User: A tyrosine sits on a helix of my target, bacterial 50S ribosomal protein L30, beside the edge of a sheet. My binder is a nanobody facing that site.

Target: MAQQQHKYFEVKLVRSGLGRQQSQRKTLEGLGLTRVGRVRYFKDTPPIRGMLYKVGYLLQVTARAGEKPPSARDKARPRRGDR

Starting nanobody: QVQLQESGGGLVQAGGSLRLSCAASGSTDLIWVMGWYRQAPGKEREFVAGIDFVRSTKYADSVKGRFTISRDNAKNTVYLQMNSLKPEDTAVYYCAVIVRLREGGTMDDPANYDYWGQGTQVTVSS

Co-folded model of the target and the binder:
Amino acid sequence: MAQQQHKYFEVKLVRSGLGRQQSQRKTLEGLGLTRVGRVRYFKDTPPIRGMLYKVGYLLQVTARAGEKPPSARDKARPRRGDR
Amino acid sequence: QVQLQESGGGLVQAGGSLRLSCAASGSTDLIWVMGWYRQAPGKEREFVAGIDFVRSTKYADSVKGRFTISRDNAKNTVYLQMNSLKPEDTAVYYCAVIVRLREGGTMDDPANYDYWGQGTQVTVSS
């Protein structure tokens, strides 16, 4: 148990947001969690914690140590800007 | 399966202080709420304090101003600082956690808690 802090969250949408309040649906949309089974990764920050808690009953969340895995957006950005 | 281990109980004179700790292990699932309950002989188990993932807290009226709950999310550990202890605080103190969050669920409903510790005795003598 050498690690004392997690660095990111692994987040899976496990229940549909359909029929939920608009603020909850917009929170899921902002997290990019629009399909059941979708998995995303987020840095552990106060705004992210708040969003996860708001819709947490629809989620499976795992706290992870180490660096957050790259997103598809991160991989694409350097290629667009380079030769 | 979450395992909960309480520590810090004991015998103390009225007016004294104790600090309880409870470490959770054995699960990669996020712990949304960590709480403390207590049960005195012949009485029902009662809510003492709870703290959620964003560090919002709730206290039973009987302990407000005397007890402080805190948590260390990196260690999955909850603490209860108990000051100005009274003989009426004598009980077995239980740690409990919510891993499966419910819409509209509250910290002071024991039915919402998924895992419970074995308890630690706190005895306050006059």

Model: That is the target's Tyr53, numbering each chain sequentially rather than by an antibody scheme. All structures and effects here are computed, and none is confirmed by experiment.

User: The first trial is Leu30→Trp in the nanobody's CDR1. Is it worth synthesizing for tighter binding?

Model: No, it is predicted to bind far worse. Leu30 rests on the target's Val61 and shares a backbone hydrogen bond with it. Tryptophan yields no reliable pose, perhaps because it is too bulky.

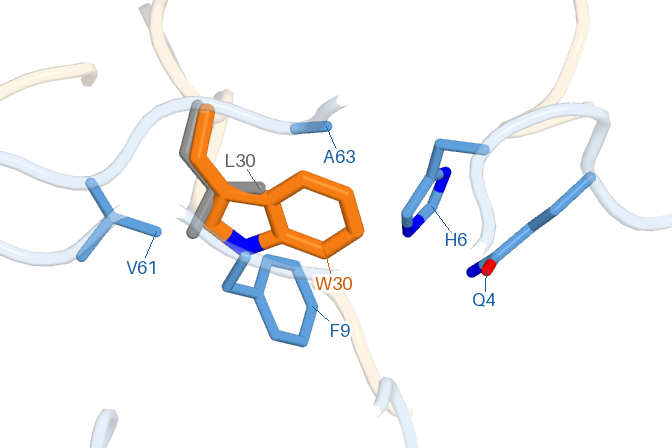
Leu30→Trp near target Phe9 and Val61, with the old side chain gray, the new one orange and the target blue. Dashes in these pictures mark polar contacts in a single prediction; the description keeps to bonds found in a majority of the models.

User: Should Asp52→Asn in CDR2 with Leu101→Tyr in CDR3 count as a gain?

Model: No, predicted binding falls sharply. Asp52 hydrogen-bonds to the target's Tyr53, while Leu101 lies against its Tyr53, Gly56 and Tyr57. The variant docks uncertainly, and neither substitution can be singled out.

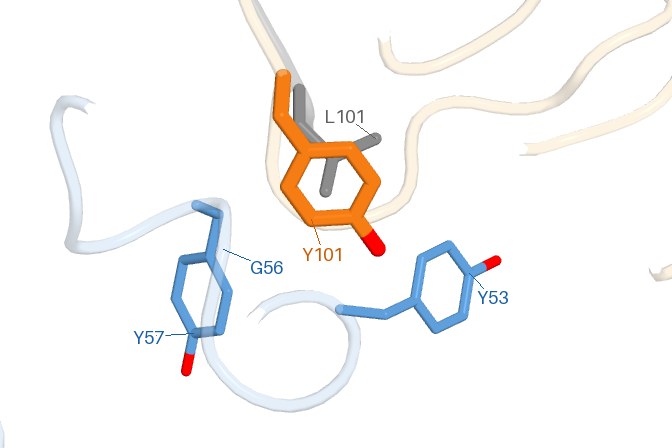
Leu101→Tyr beside target Tyr53, Gly56 and Tyr57.

User: After Asp29→Asn, Asp52→Phe and Glu103→Ile, does binding go down?

Model: Yes, steeply in the prediction, with no dependable pose. Asp29 only grazes the target, but phenylalanine cannot reproduce Asp52's hydrogen bond, nor isoleucine Glu103's salt bridge to the target's Arg20.

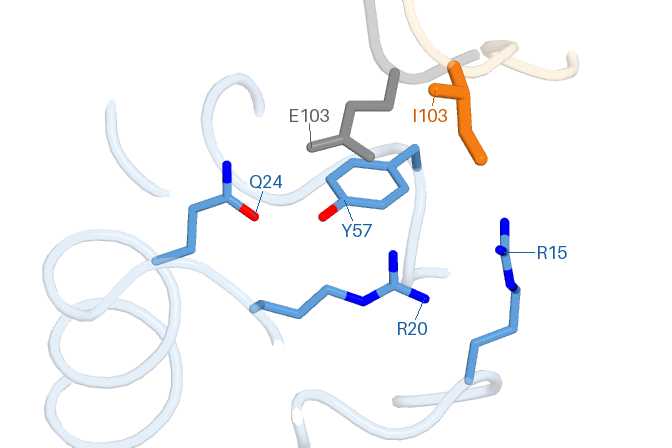
Glu103→Ile, overlaid on the earlier pose, near target Arg20 and Tyr57.

User: What is Phe53→Ile in CDR2 likely to do?

Model: Likely enhance binding, so it becomes the running best. Phenylalanine touches the target's Phe9, Arg49 and Tyr53. Isoleucine gives up Phe9, keeps the others and adds a backbone hydrogen bond to Arg49, suggesting that it seats the loop better against the helix.

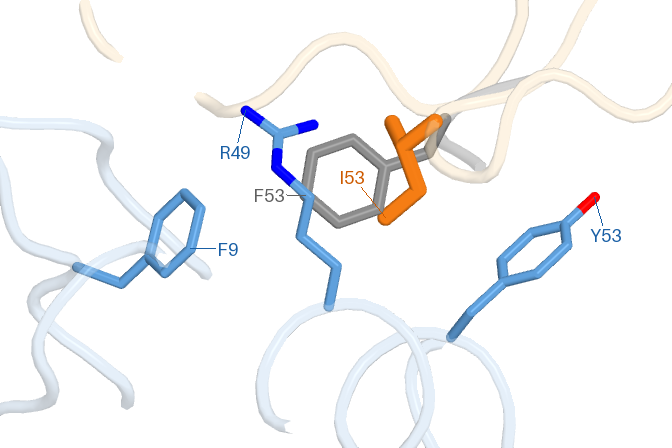
Phe53→Ile among target Phe9, Arg49 and Tyr53.

User: Is Trp32→Tyr in CDR1 worth making on that background?

Model: No, expect much weaker binding. Trp32 spans the target's Leu52, Tyr53, Gly56 and Val61. Tyrosine keeps only Tyr53 and Gly56, and the pose moves; a single ring seems too small to bridge helix and strand.

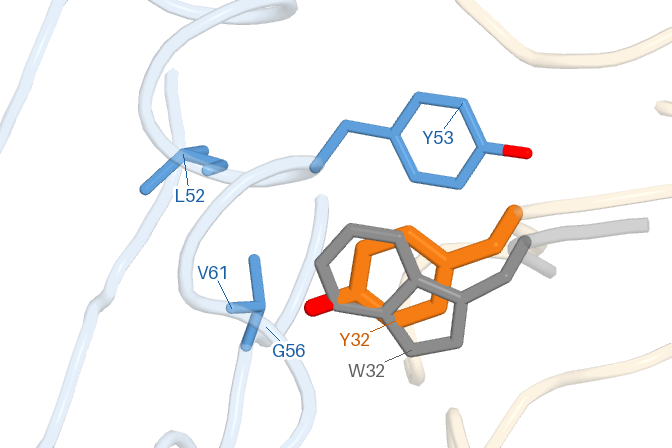
Trp32→Tyr against target Leu52, Tyr53, Gly56 and Val61.

User: Is Asp29→Tyr, Asp52→Glu and Glu103→Ser a gain-of-binding variant?

Model: No, it shows a large predicted loss and no trustworthy pose. Serine is probably too short to reach the target's Arg20, and the longer glutamate may fit poorly against its Tyr53, but the effects are inseparable.

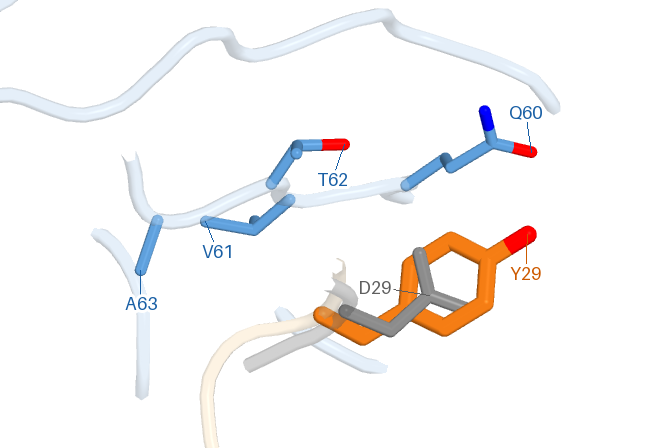
Asp29→Tyr near target Gln60, Val61 and Thr62.

User: Does binding drop with Asp29→Asn, Leu30→Val and Trp32→Tyr?

Model: Yes, modelled binding drops heavily. Residue 29 stays peripheral. In the running best, Leu30 touches the target's Phe9 and Val61; valine keeps only Phe9 and loses the backbone bond. Tyr32 merely brushes Val61, the pose shifts, and Asp52's hydrogen bond disappears.

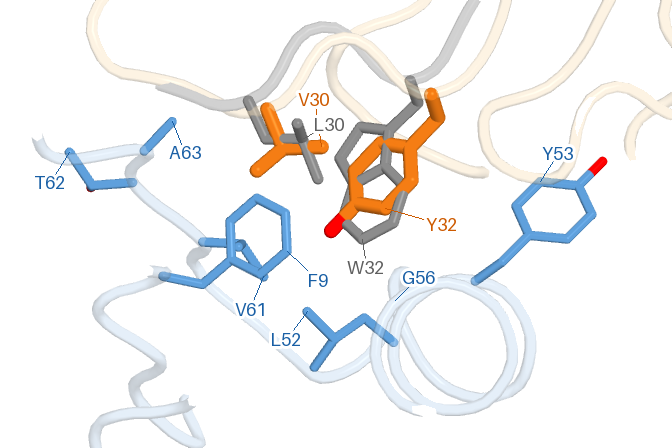
Leu30→Val and Trp32→Tyr near target Phe9, Tyr53 and Val61.

User: What would Val54→Asp in CDR2 do?

Model: Likely diminish binding greatly. Val54 packs against the target's Arg49. Aspartate makes only glancing contacts and no salt bridge, while Trp32 loses the target's Gly56. Nonpolar packing apparently matters more here than opposite charge.

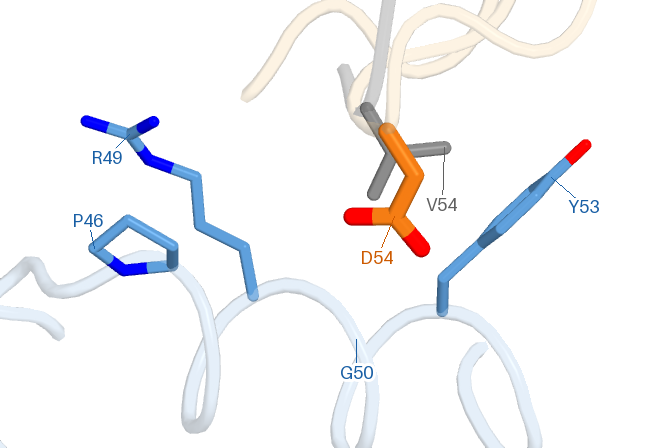
Val54→Asp near target Arg49, Gly50 and Tyr53.

User: Would Trp32→Ile, Asp52→Trp and Ile53→Tyr merit synthesis?

Model: No, predicted binding is far poorer, with no settled pose. All three original residues touch the target's Tyr53, so shrinking one and enlarging two plausibly spoils the fit around that ring.

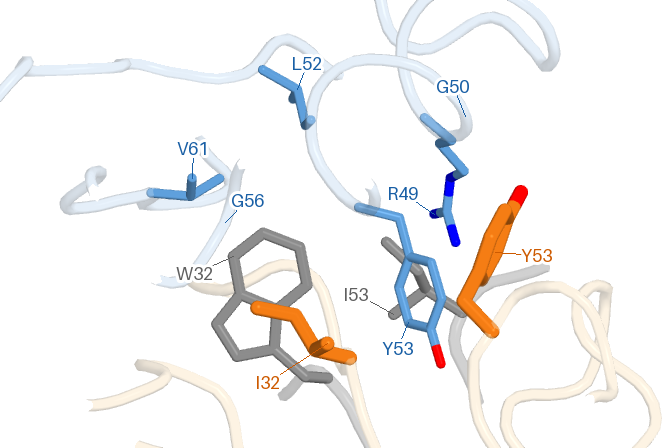
Ile53→Tyr and Trp32→Ile around target Arg49, Tyr53 and Val61.

User: Does Asp29→Ser with Ile53→Arg gain binding?

Model: No, the computed loss is large and the docking unreliable. Arginine puts a positive charge where isoleucine meets the target's Arg49. Repulsion is plausible, though the serine's share is unknown.

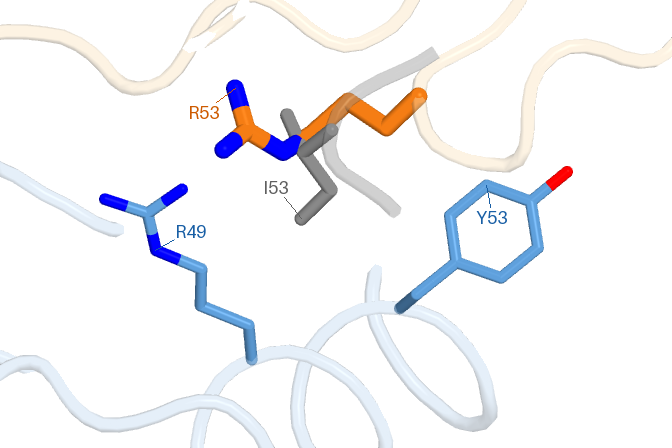
Ile53→Arg beside target Arg49 and Tyr53.

User: Is binding lower after Asp29→Ile, Asp52→Val and Ile53→Val?

Model: Yes, it is predicted to be lower. Ile29 remains marginal, and Val52 touches the target's Tyr53 without the hydrogen bond. Val53 keeps the backbone bond to the target's Arg49 but loses isoleucine's packing. Either loss could contribute.

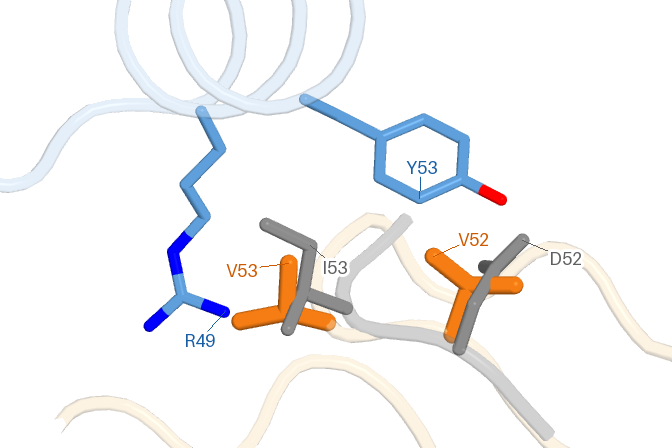
Ile53→Val and Asp52→Val near target Arg49 and Tyr53.

User: What should I expect from Leu30→Phe with Asp52→Trp?

Model: Probably much weaker binding, and no credible pose emerges. Large rings replace smaller side chains facing the target's Val61 and Tyr53, so either site may be crowded.

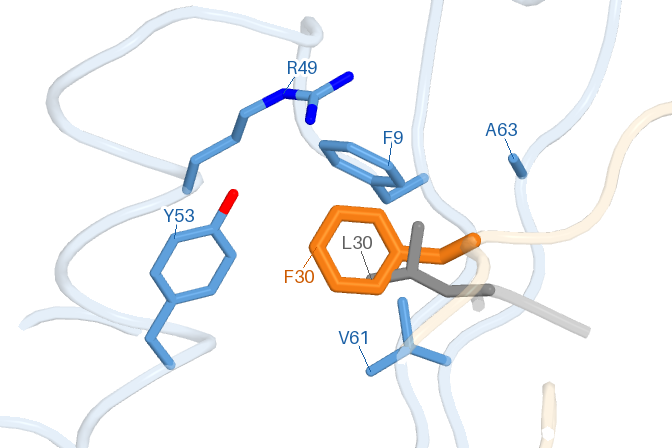
Leu30→Phe near target Phe9, Val61 and Ala63.

User: Is Thr28→Ala with Leu30→Pro worth making?

Model: No, it is expected to bind far worse, and its placement is uncertain. The backbones of Thr28 and Leu30 hydrogen-bond to the target's Ala63 and Val61. Proline lacks an amide hydrogen and constrains the chain, which could disrupt that pairing.

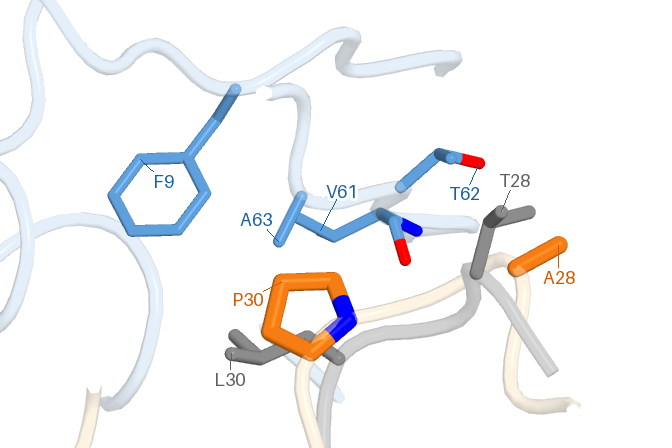
Leu30→Pro and Thr28→Ala, overlaid on the earlier pose, along target Val61, Thr62 and Ala63.

User: Should Leu30→Ala count as a gain?

Model: No, it brings a major predicted loss. Alanine keeps the packing and backbone bond with the target's Val61 but loses Phe9, and Trp32 loses the target's Gly56. With tryptophan also faring badly, this position seems to need leucine's intermediate size.

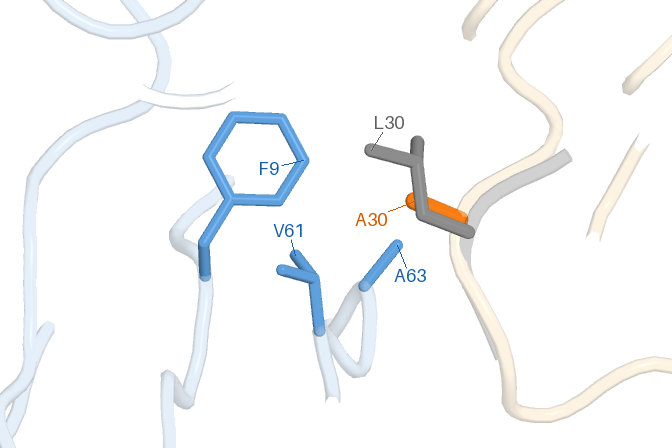
Leu30→Ala near target Phe9, Val61 and Ala63.

User: Does Asp29→Met with Asp52→Asn reduce binding?

Model: No, predicted binding rises, and both join the running best. Met29 only skims the target's Val61, while Asn52 stays against its Tyr53 without the hydrogen bond. These contacts do not explain the gain. Asn52 is evidently tolerable here, which casts suspicion on Leu101→Tyr in the earlier pairing.

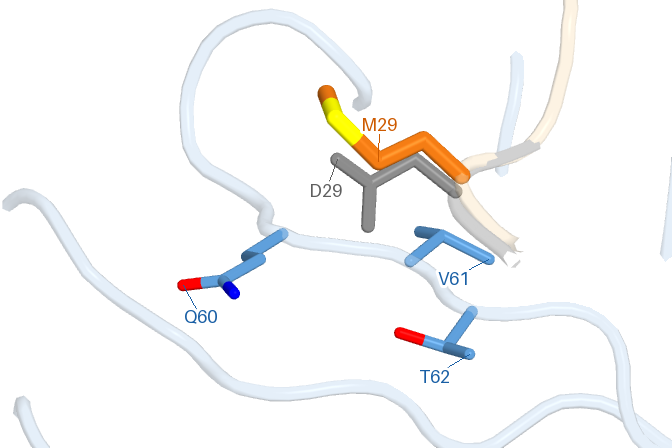
Asp29→Met near target Gln60, Val61 and Thr62.

User: What are Thr28→Lys, Val54→Ala and Leu101→Ile likely to do?

Model: Likely weaken binding severely. Lys28 loses the backbone bond to the target's Ala63, Ala54 hardly reaches its Arg49, and the nanobody's Ile53 loses the target's Tyr53. Ile101 retains leucine's contacts, so the other substitutions look more suspect.

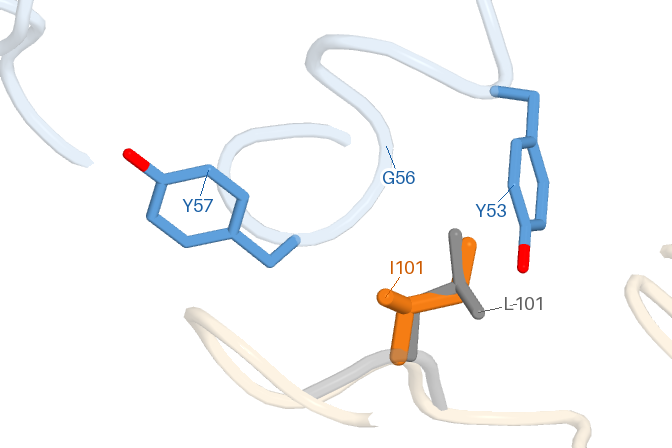
Leu101→Ile against target Tyr53, Gly56 and Tyr57.

User: Is Ile31→Leu in CDR1 worth synthesizing?

Model: Probably not; predicted binding is about the same, and the running best stays. Neither side chain contacts the target consistently.

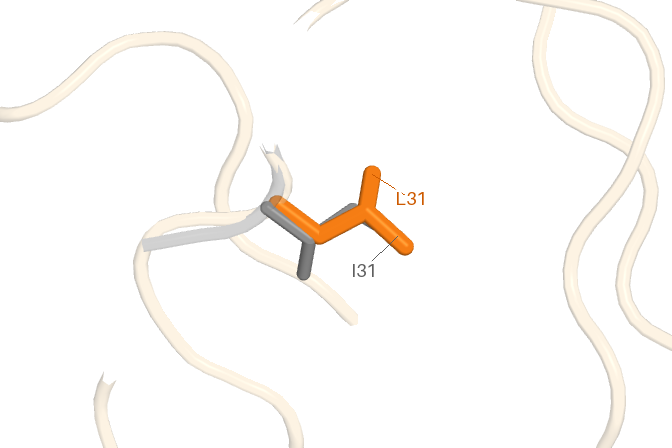
Ile31→Leu, with no target residue close enough to draw.

User: Is Thr28→Asp with Ile31→Leu and Ile98→Thr a gain?

Model: Yes, it gains predicted binding and becomes the running best. Asp28 keeps the backbone bond to the target's Ala63, adds packing on Thr62 and forms a salt bridge with Arg64. Leu31 and CDR3's Thr98 make no lasting contact, and Leu101 loses the target's Tyr57. The salt bridge is a plausible cause, but Asp28 is not tested alone.

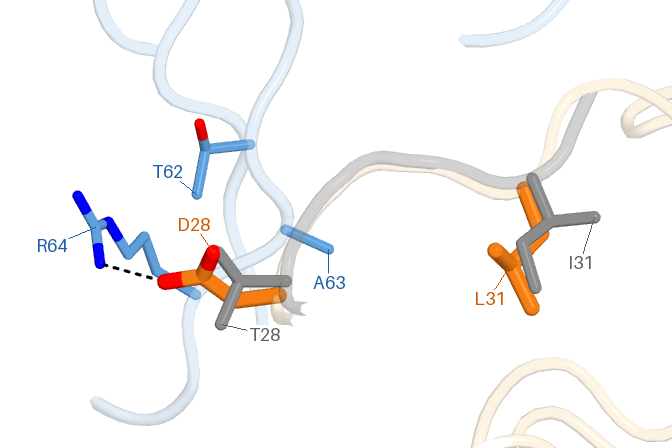
Thr28→Asp and Ile31→Leu near target Thr62, Ala63 and Arg64.

User: Does binding go down after Trp32→Leu?

Model: Yes, predicted binding falls far, leaving no convincing pose. Like tyrosine, leucine presumably cannot cover the target's patch from Leu52 and Tyr53 to Gly56 and Val61.

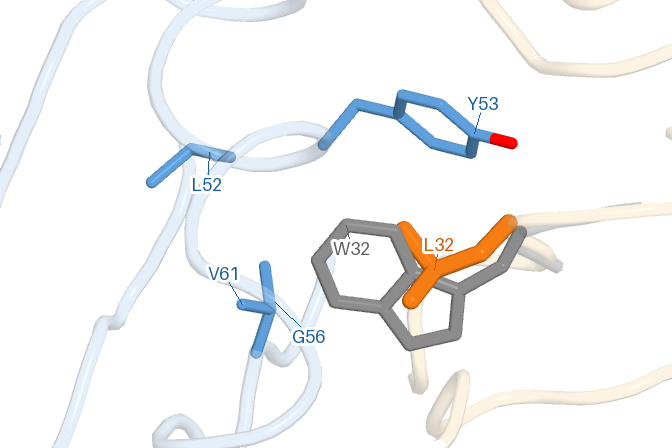
Trp32→Leu near target Leu52, Tyr53, Gly56 and Val61.

User: Which design is best overall, and what does this target want?

Model: The best carries Thr28→Asp, Asp29→Met, Ile31→Leu, Asp52→Asn, Phe53→Ile and Ile98→Thr. It is predicted to bind far better than the start, with a confidently modelled interface.

Final nanobody: QVQLQESGGGLVQAGGSLRLSCAASGSDMLLWVMGWYRQAPGKEREFVAGINIVRSTKYADSVKGRFTISRDNAKNTVYLQMNSLKPEDTAVYYCAVTVRLREGGTMDDPANYDYWGQGTQVTVSS

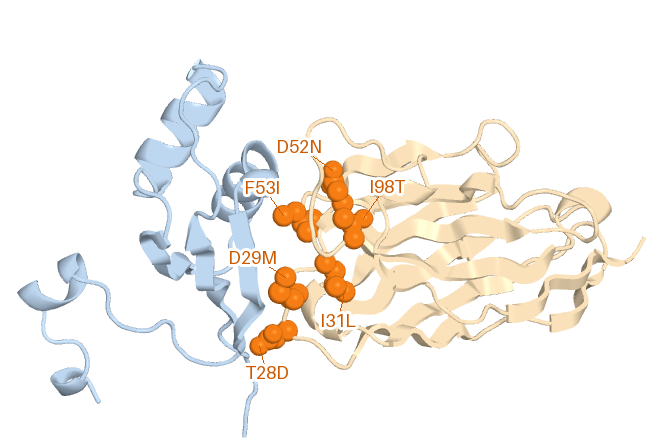
The final complex, with the target pale blue, the nanobody pale orange and side chains changed from the start as orange spheres.

In CDR1, the predictions favor tryptophan at 32 bridging the target's helix and strand, leucine at 30 against its Phe9 and Val61, and backbone pairing with its Val61 and Ala63. An acid at 28 appears to suit the target's Arg64.

In CDR2, they favor medium nonpolar side chains, Ile53 and Val54, against the target's Arg49. A compact polar residue fits at 52, where asparagine hydrogen-bonds to the target's Tyr53 in the final model. In CDR3, the best design keeps Leu101 on the target's helix and Glu103 paired with its Arg20, though neither is varied alone.

They disfavor shrinking Trp32, resizing Leu30 and putting aspartate at 54. Large rings at 52, arginine at 53 and proline at 30 also look risky, although that evidence comes only from combined substitutions.